The surface covered by the starting antibody Fv comprised a loop bearing proline and phenylalanine, and a nearby helix rich in arginine and glutamine, on a homeobox-domain-containing protein from Conidiobolus coronatus. Every structure and change in binding described here was predicted rather than measured.

Target sequence: MNGRLRSRSQSKSFLPRRKRVTTKQLQVLNEQFKKNPFPSIEQRSKLSDILDISAKSIQIWFQNKRQTIRNNY

Starting design: VH: EVQLQQSGAELVKPGASVKISCKASGYTSPYDIMNWVKQSRGKSLEWIGYIYLKSDATNYNQRFKGKATLTVDKSSSTAYIQLNSLTSEDSAVYYCARLNILYYDGLDYWGQGTSVTVSS VL: DIVMTQTTSSLSASLGDRVTISCRASQDINNTLNWYQQKPDGTVKLLLYYTSNLASGVPSRFSGSGSGTDYSLTISNLEPEDIATYYCQQLLDVPMTFGGGTKLEIK

Predicted structure:
């Protein structure tokens, strides 16, 4: 879990919480982004299986990563 | 500021292959993604695929797998598309177009187009 | 593949008019839609990216809007240099498909 323990238990019952990418998951995503910043359907499906992250979330992650690089450049 | 200069028109026979070049000049970057686009006479633009200069990774429209091969020569800043086993349906203008992930998700510079005519 | 549809293939308008060109995607493309202008000589340039952002050097009379599956390009105060064919393109997924184009003519 990326982030501080400060907020996990404080404001909510046991309802769905936003799941953060782990450091290992992020490393894999960053390595794949360096290779190909527009993932194909096949690439997203493979990453989804490896990372246990939905293919849709991976698509959004790549979009957000491209935007983040632009904002920091 | 970025210019993409494509090789000249091609007139070829069915079954032949052609290789079209696209030379980039001006500000170029390893974050460039070179896209290729086909336009048959009087028809829309059709995305063929791209090659990412940083990694040599490619993505192809499934309709062009086996037809098109994308390569790049980084030392000359030149991208290539090779079209194989040509038929009259391959007659079109072929454009290269650049995307740089540091600027926009958009094809911001285009080559002048290369006409390929496959005859008789 | 995501299919991009421009139902109007040809459009005639007078100088100074406001024109709107429509583009529909076969599925939600999350505003990842670009517009291109192709001049009669074949020259192509990027007009708008991510639905509504103007590319460098594009006059402010060009604007874009939309969300989900429905998008549009608006040209206010039509000028002679706006004679062109306009294409939408989605970049959400590979293949990065184009619409069929809308040819704009000045009458």
């Amino acid at each position: 879990m990326n982030g501080r323990l400060r907020s996990r238990s404080q404001s909510k019952s046991f309802l769905p919480r936003r799941k953060r990418v782990t450091t290992k998951q992020l490393q894999v995503l960053n390595e794949q982004f360096k290779k190909n910043p527009f993932p194909s359907i096949e690439q997203r499906s493979k990453l989804s299986d490896i990372l246990d992250i939905s293919a849709k979330s991976i698509q959004i992650w790549f979009q957000n990563k491209r935007q983040t690089i632009r904002n920091n450049y | 500021e970025v210019q993409l200069q494509q090789s000249g028109a091609e007139l070829v026979k069915p079954g032949a292959s052609v290789k079209i070049s696209c030379k980039a000049s001006g500000y170029t970057s390893p974050y460039d993604i070179m896209n290729w686009v086909k336009q048959s006479r009087g028809k829309s633009l059709e995305w063929i695929g791209y090659i990412y200069l940083k990694s040599d990774a490619t993505n192809y429209n499934q309709r062009f797998k086996g037809k098109a091969t994308l390569t790049v020569d980084k030392s000359s800043s030149t991208a290539y598309i090779q079209l194989n086993s040509l038929t009259s349906e391959d007659s079109a203008v072929y454009y290269c177009a650049r995307l740089n992930i540091l600027y926009y998700d958009g094809l911001d510079y285009w080559g002048q187009g290369t006409s390929v005519t496959v005859s008789s | 593949d995501i299919v991009m549809t421009q139902t109007t293939s040809s459009l005639s308008a007078s100088l100074g008019d406001r024109v709107t060109i429509s583009c529909r995607a076969s599925q939600d493309i999350n505003n990842t839609l670009n517009w291109y202008q192709q001049k009669p000589d074949g020259t192509v340039k990027l007009l708008l990216y991510y639905t509504s952002n103007l590319a460098s050097g594009v006059p402010s009379r060009f604007s874009g809007s939309g969300s989900g599956t429905d998008y549009s390009l608006t040209i206010s105060n039509l000028e002679p240099e706006d004679i062109a064919t306009y294409y939408c393109q989605q970049l959400l997924d590979v293949p990065m498909t184009f619409g069929g184009g809308t040819k704009l003519e000045i009458k």

Numbering is sequential along each chain. Binder residues are marked VH or VL, and unmarked residues belong to the target.

The first round combined L to S at position 99 and Y to F at position 103 of VH. The leucine had packed against F38, while the tyrosine only grazed R70. Predicted binding worsened sharply, and no reliable pose emerged. Loss of hydrophobic cover for F38 was a plausible cause, although the edits were not tested separately.

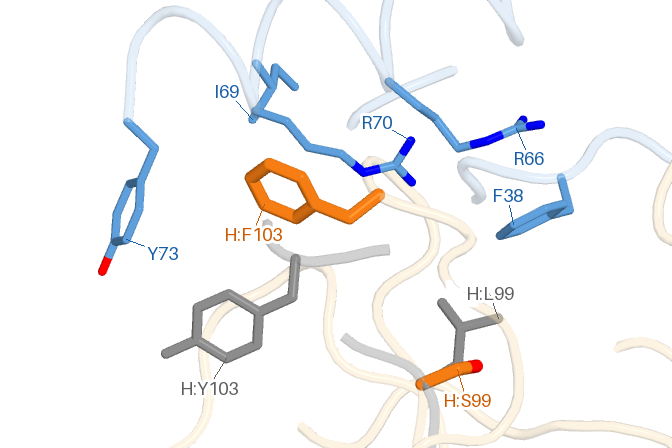
VH L to S at position 99 and Y to F at position 103 are overlaid on the earlier pose near F38 and R70, with old side chains gray, new ones orange and target residues blue. Here and below, any dashes link polar atoms that lie close in one sampled model; the text goes by what most predictions agree on, which may be fewer bonds.

Round 2 changed D to E at VH position 105, where aspartate lay against F38 and formed salt bridges with R66 and R70. The variant was expected to fall short of the current lead. Glutamate kept the bridge to R66 but not to R70, and the VH I101 backbone lost its hydrogen bond to R70. The longer side chain probably fitted this arrangement of arginines less well.

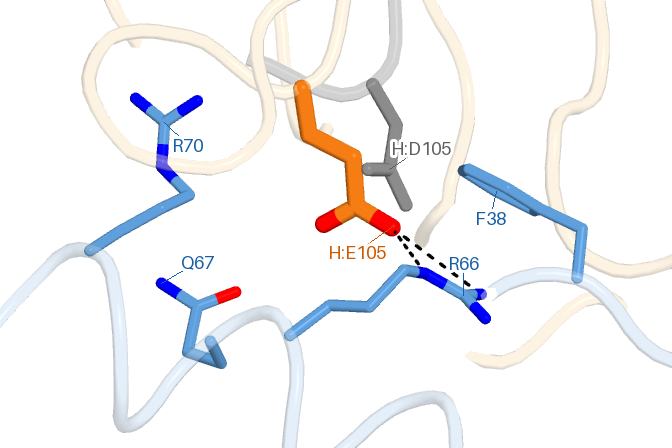
VH D to E at position 105 is shown with F38, R66 and R70.

Round 3 introduced Y to P at VH position 52, whose ring had rested on K35 and P37. The edit appeared detrimental to predicted binding. The complex could not be modelled with confidence; proline presumably removed a broad packing surface and may have strained CDR-H2.

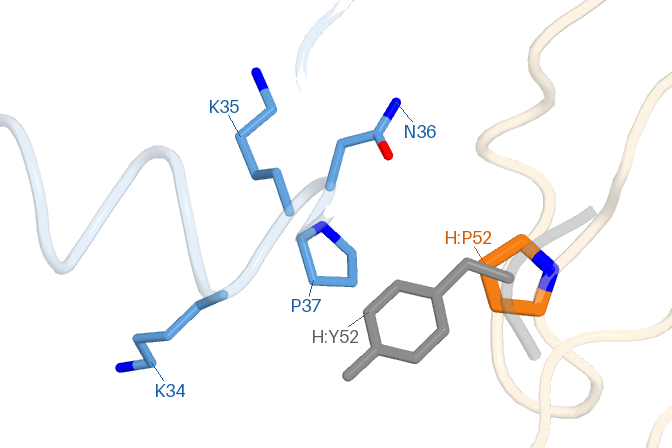
VH Y to P at position 52 is overlaid on the earlier pose beside K35 and P37.

In round 4, Y to H at VH position 104 replaced a residue that scarcely reached R70. Predicted binding held. Histidine was equally peripheral, which likely explained the tolerance, and the design was not updated.

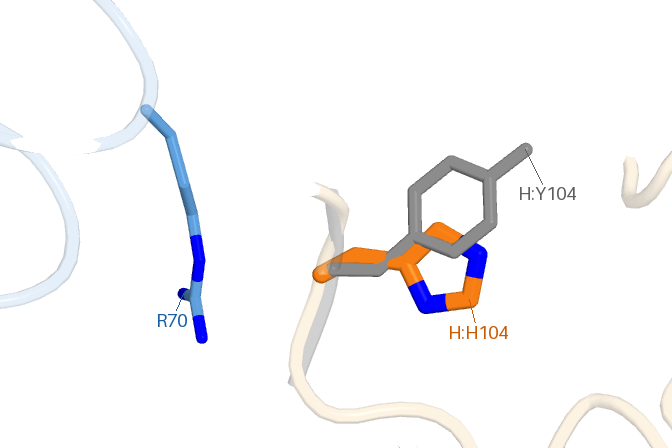
VH Y to H at position 104 is shown with R70.

Round 5 paired D to Y at VH position 105, the partner of R66 and R70, with L to R at VL position 92, which had packed on Q59. The variant was expected to bind far less well than the current lead, and had no dependable pose. Removing an acid while adding a base may have been unfavorable against so positive a surface.

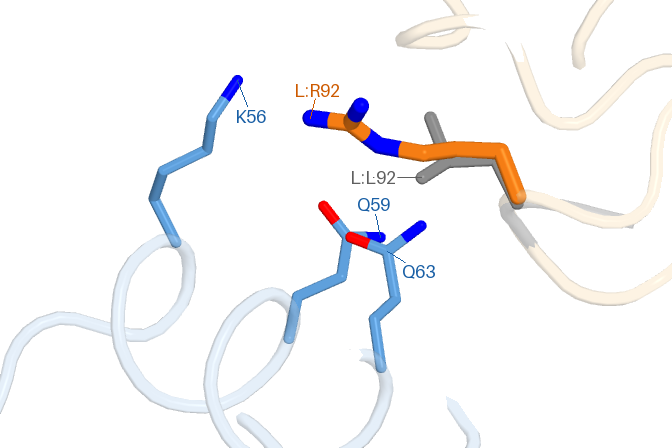
VL L to R at position 92 is overlaid on the earlier pose near K56, Q59 and Q63.

Round 6 made Y to L at position 52 and L to Q at position 99 of VH, altering the residues that covered K35 and P37, and F38, respectively. The pair appeared strongly detrimental to modelled binding. Again no pose was convincing, perhaps because packing on the target loop was weakened from both sides.

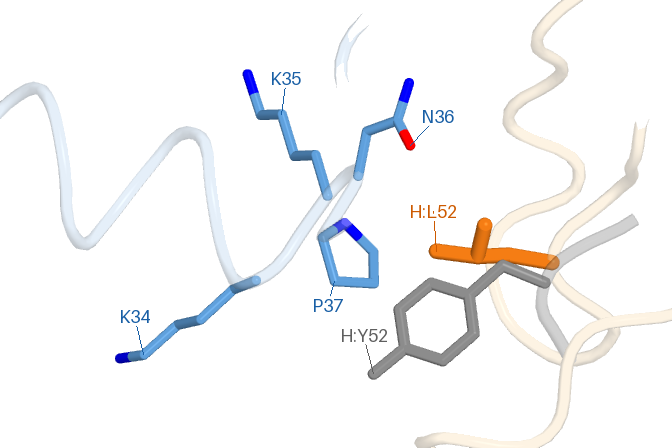
VH Y to L at position 52 is shown with K35, N36 and P37.

Round 7 brought I to L at position 33 and Y to R at position 103 of VH. The isoleucine had contacted P37 and F38, and the tyrosine had brushed R70. Predicted binding improved, and this variant became the current lead. Both new residues kept their predecessors' contacts, while VH I101 gained I69. A subtle repacking was possible, but neither edit could be credited alone.

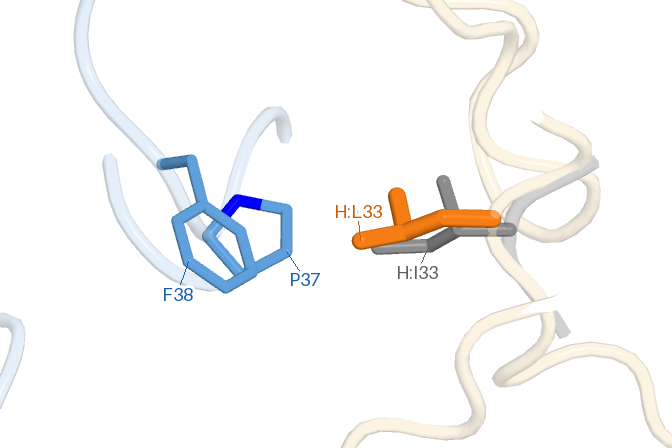
VH I to L at position 33 is shown with P37 and F38.

Round 8 changed T to D at VL position 32, which had made only marginal contact with Q63. The variant was expected to surpass the current lead, and replaced it. Aspartate hydrogen-bonded to Q63 and formed a salt bridge with R66, so a well-placed negative charge probably accounted for the gain. CDR-H3 contacts also shifted: VH Y104 reached F38 as VH D105 left it, and VH R103 met Y73.

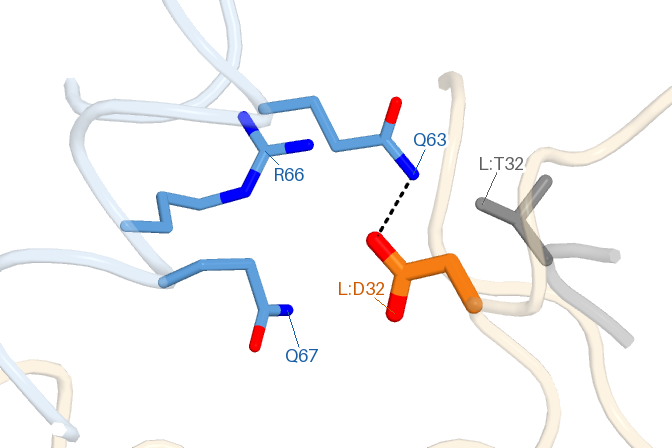
VL T to D at position 32 is shown with Q63, R66 and Q67.

Round 9 combined L to Q at position 102 and D to L at position 105 of VH. The leucine had lain against Y73, while the aspartate by now had no stable target contact. The pair appeared beneficial to predicted binding and was carried forward. Glutamine packed on both I69 and Y73, the new leucine skimmed R70, and VH I101 gained F38. Broader packing may have helped, and the aspartate had perhaps become dispensable once VL D32 engaged R66.

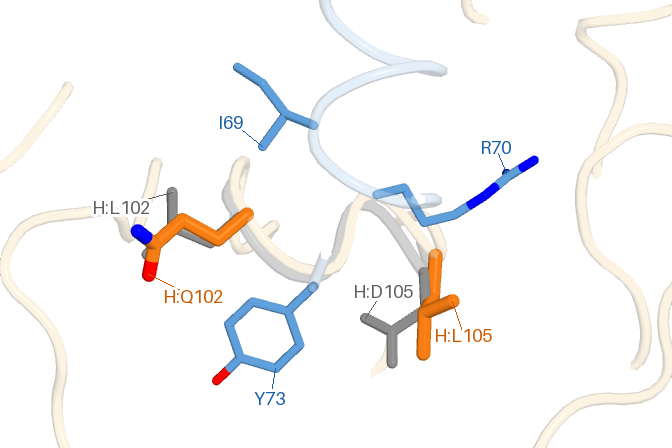
VH L to Q at position 102 and D to L at position 105 are shown with I69, R70 and Y73.

Round 10 made Y to T at VH position 104. This tyrosine now packed against F38, R66, Q67 and R70, hydrogen-bonding to R66 and, through its backbone, to R70. Predicted binding held, and the current lead was kept. Threonine hardly reached R70, but VH L105 picked up R66 and Q67, possibly compensating.

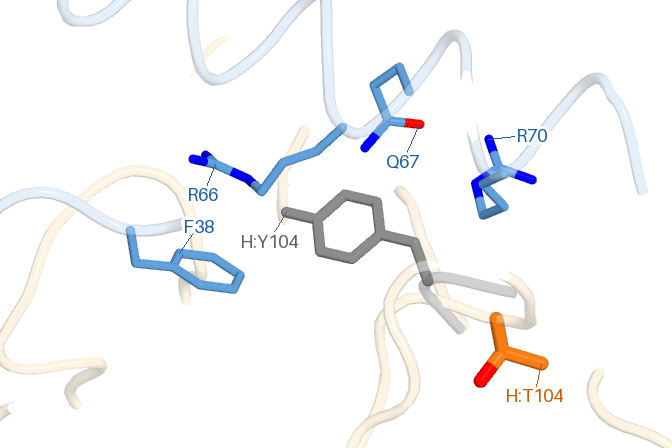
VH Y to T at position 104 is shown with F38, R66, Q67 and R70.

Round 11 introduced D to G at VH position 56, which had no persistent contact with the target. The variant was expected to equal the current lead and was not adopted. Glycine likewise stayed clear of the target, consistent with a position outside the interface.

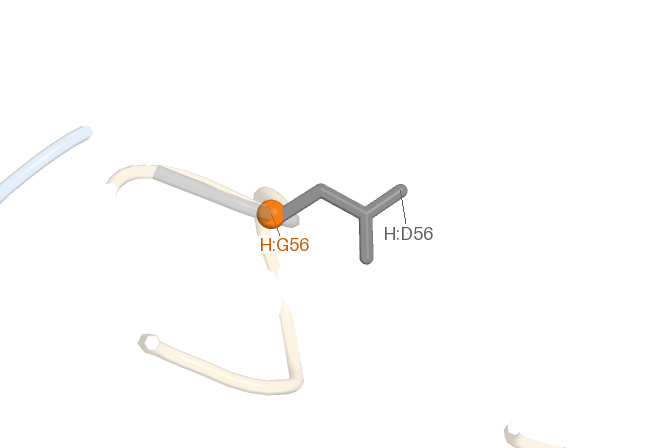
VH D to G at position 56 is shown, with no target residue near enough to draw.

Round 12 joined P to T at VH position 30, away from the target, with N to L at VL position 30, which had packed on and hydrogen-bonded to Q63. The pair appeared inconsequential for predicted binding and was left behind. Threonine made no steady contact and leucine only grazed I60 and Q63, suggesting that the asparagine's hydrogen bonds were dispensable.

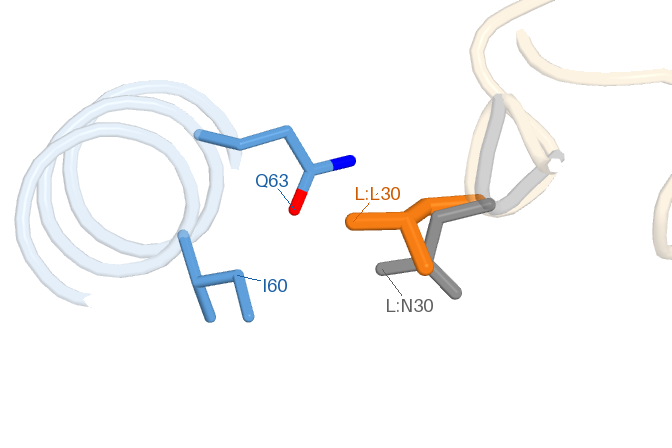
VL N to L at position 30 is shown with I60 and Q63.

In round 13, Y to R at VH position 104 replaced the ring lying among F38, R66, Q67 and R70. Predicted binding worsened. Arginine retained only a glancing contact with R70. Since threonine had given up the same contacts without penalty, repulsion from R66 and R70 was a likelier explanation than lost packing alone.

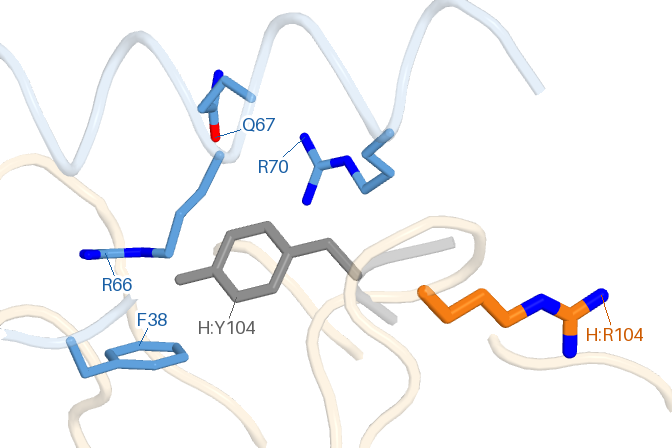
VH Y to R at position 104 is shown with F38, R66, Q67 and R70.

Round 14 changed N to V at VH position 59, which had hydrogen-bonded to the F38 backbone. The variant was expected to match the current lead, which stayed in place. Valine lost that bond and only brushed N36, so the bond apparently contributed little.

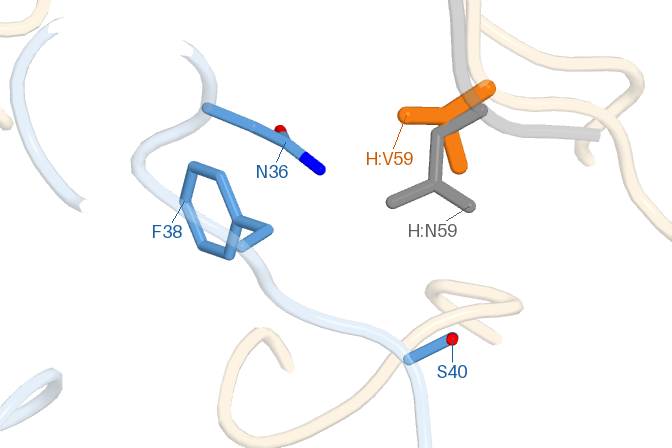
VH N to V at position 59 is shown with N36, F38 and S40.

Round 15 made Y to M at position 50 and Y to L at position 52 of VH. The former tyrosine had hydrogen-bonded to N36 and packed on F38, and the latter had covered K35 and P37. The pair appeared detrimental to predicted binding. Methionine kept F38, but leucine scarcely met K34 and K35, and neighboring binder residues lost packing on K35, N36 and P37. Despite new contacts elsewhere, the hold on the loop had probably loosened.

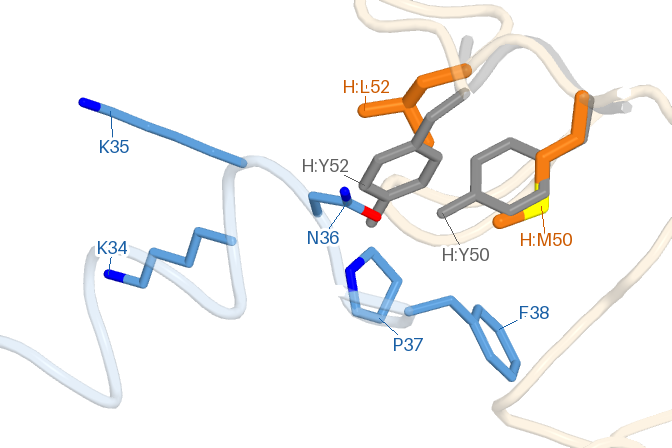
VH Y to M at position 50 and Y to L at position 52 are shown with the stretch from K34 to F38.

Round 16 combined Y to F at VH position 50, the partner of N36 and F38, with I to L at VH position 101, which had packed on P37, F38 and R66. Predicted binding held, and neither edit was retained. Phenylalanine packed against N36 and F38, while leucine kept only P37. VH N59 acquired a hydrogen bond to N36, perhaps standing in for the missing hydroxyl.

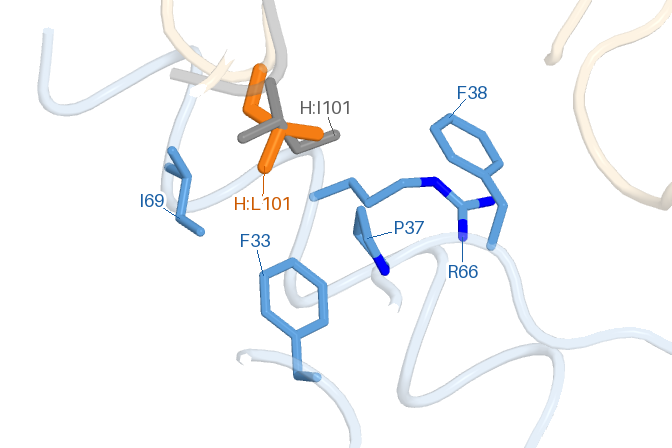
VH I to L at position 101 is shown with P37, F38 and R66.

Round 17 paired Q to L at VH position 102, which lay against I69 and Y73, with Y to R at VH position 104, which contacted F38, R66, Q67 and R70. The variant was expected to bind less well than the current lead. Leucine preserved the packing on I69 and Y73, whereas arginine barely reached R70. The arginine, already unfavorable alone, was the likelier cause.

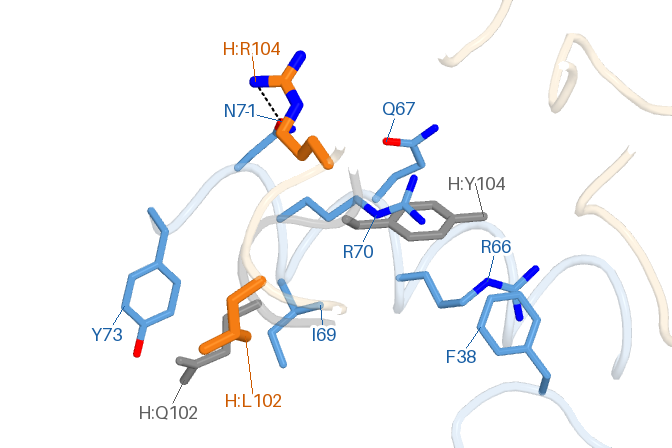
VH Q to L at position 102 and Y to R at position 104 are shown with R66, I69, R70 and Y73.

The best design overall was that of round 9, which had a confidently modelled interface and was predicted to bind far better than the start. It carried VH L33, Q102, R103 and L105, together with VL D32.

Final design: VH: EVQLQQSGAELVKPGASVKISCKASGYTSPYDLMNWVKQSRGKSLEWIGYIYLKSDATNYNQRFKGKATLTVDKSSSTAYIQLNSLTSEDSAVYYCARLNIQRYLGLDYWGQGTSVTVSS VL: DIVMTQTTSSLSASLGDRVTISCRASQDINNDLNWYQQKPDGTVKLLLYYTSNLASGVPSRFSGSGSGTDYSLTISNLEPEDIATYYCQQLLDVPMTFGGGTKLEIK

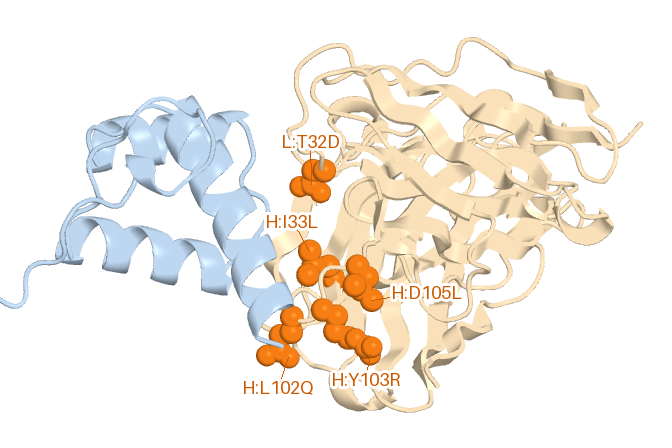
The final complex is shown with the target pale blue, the binder pale orange and side chains that differ from the start as orange spheres.

The predictions favored hydrophobic and aromatic cover for the target's K35 to F38 stretch: leucine at VH 33 and 99, tyrosine at VH 52, an aromatic ring at VH 50 and an aliphatic residue at VH 101. On the helix, they favored aspartate at VL 32 facing Q63 and R66, the only gain traced to a single edit. With that acid present, glutamine at VH 102 against I69 and Y73 and leucine at VH 105 were favored as a pair. VH 56, VH 59 and position 30 of both chains tolerated the changes tried, and VH 104 accepted tyrosine or threonine in the final setting. The models argued against arginine at VH 104 and against replacing the ring at VH 52, and, from combined edits only, against polar residues at VH 99 and arginine at VL 92.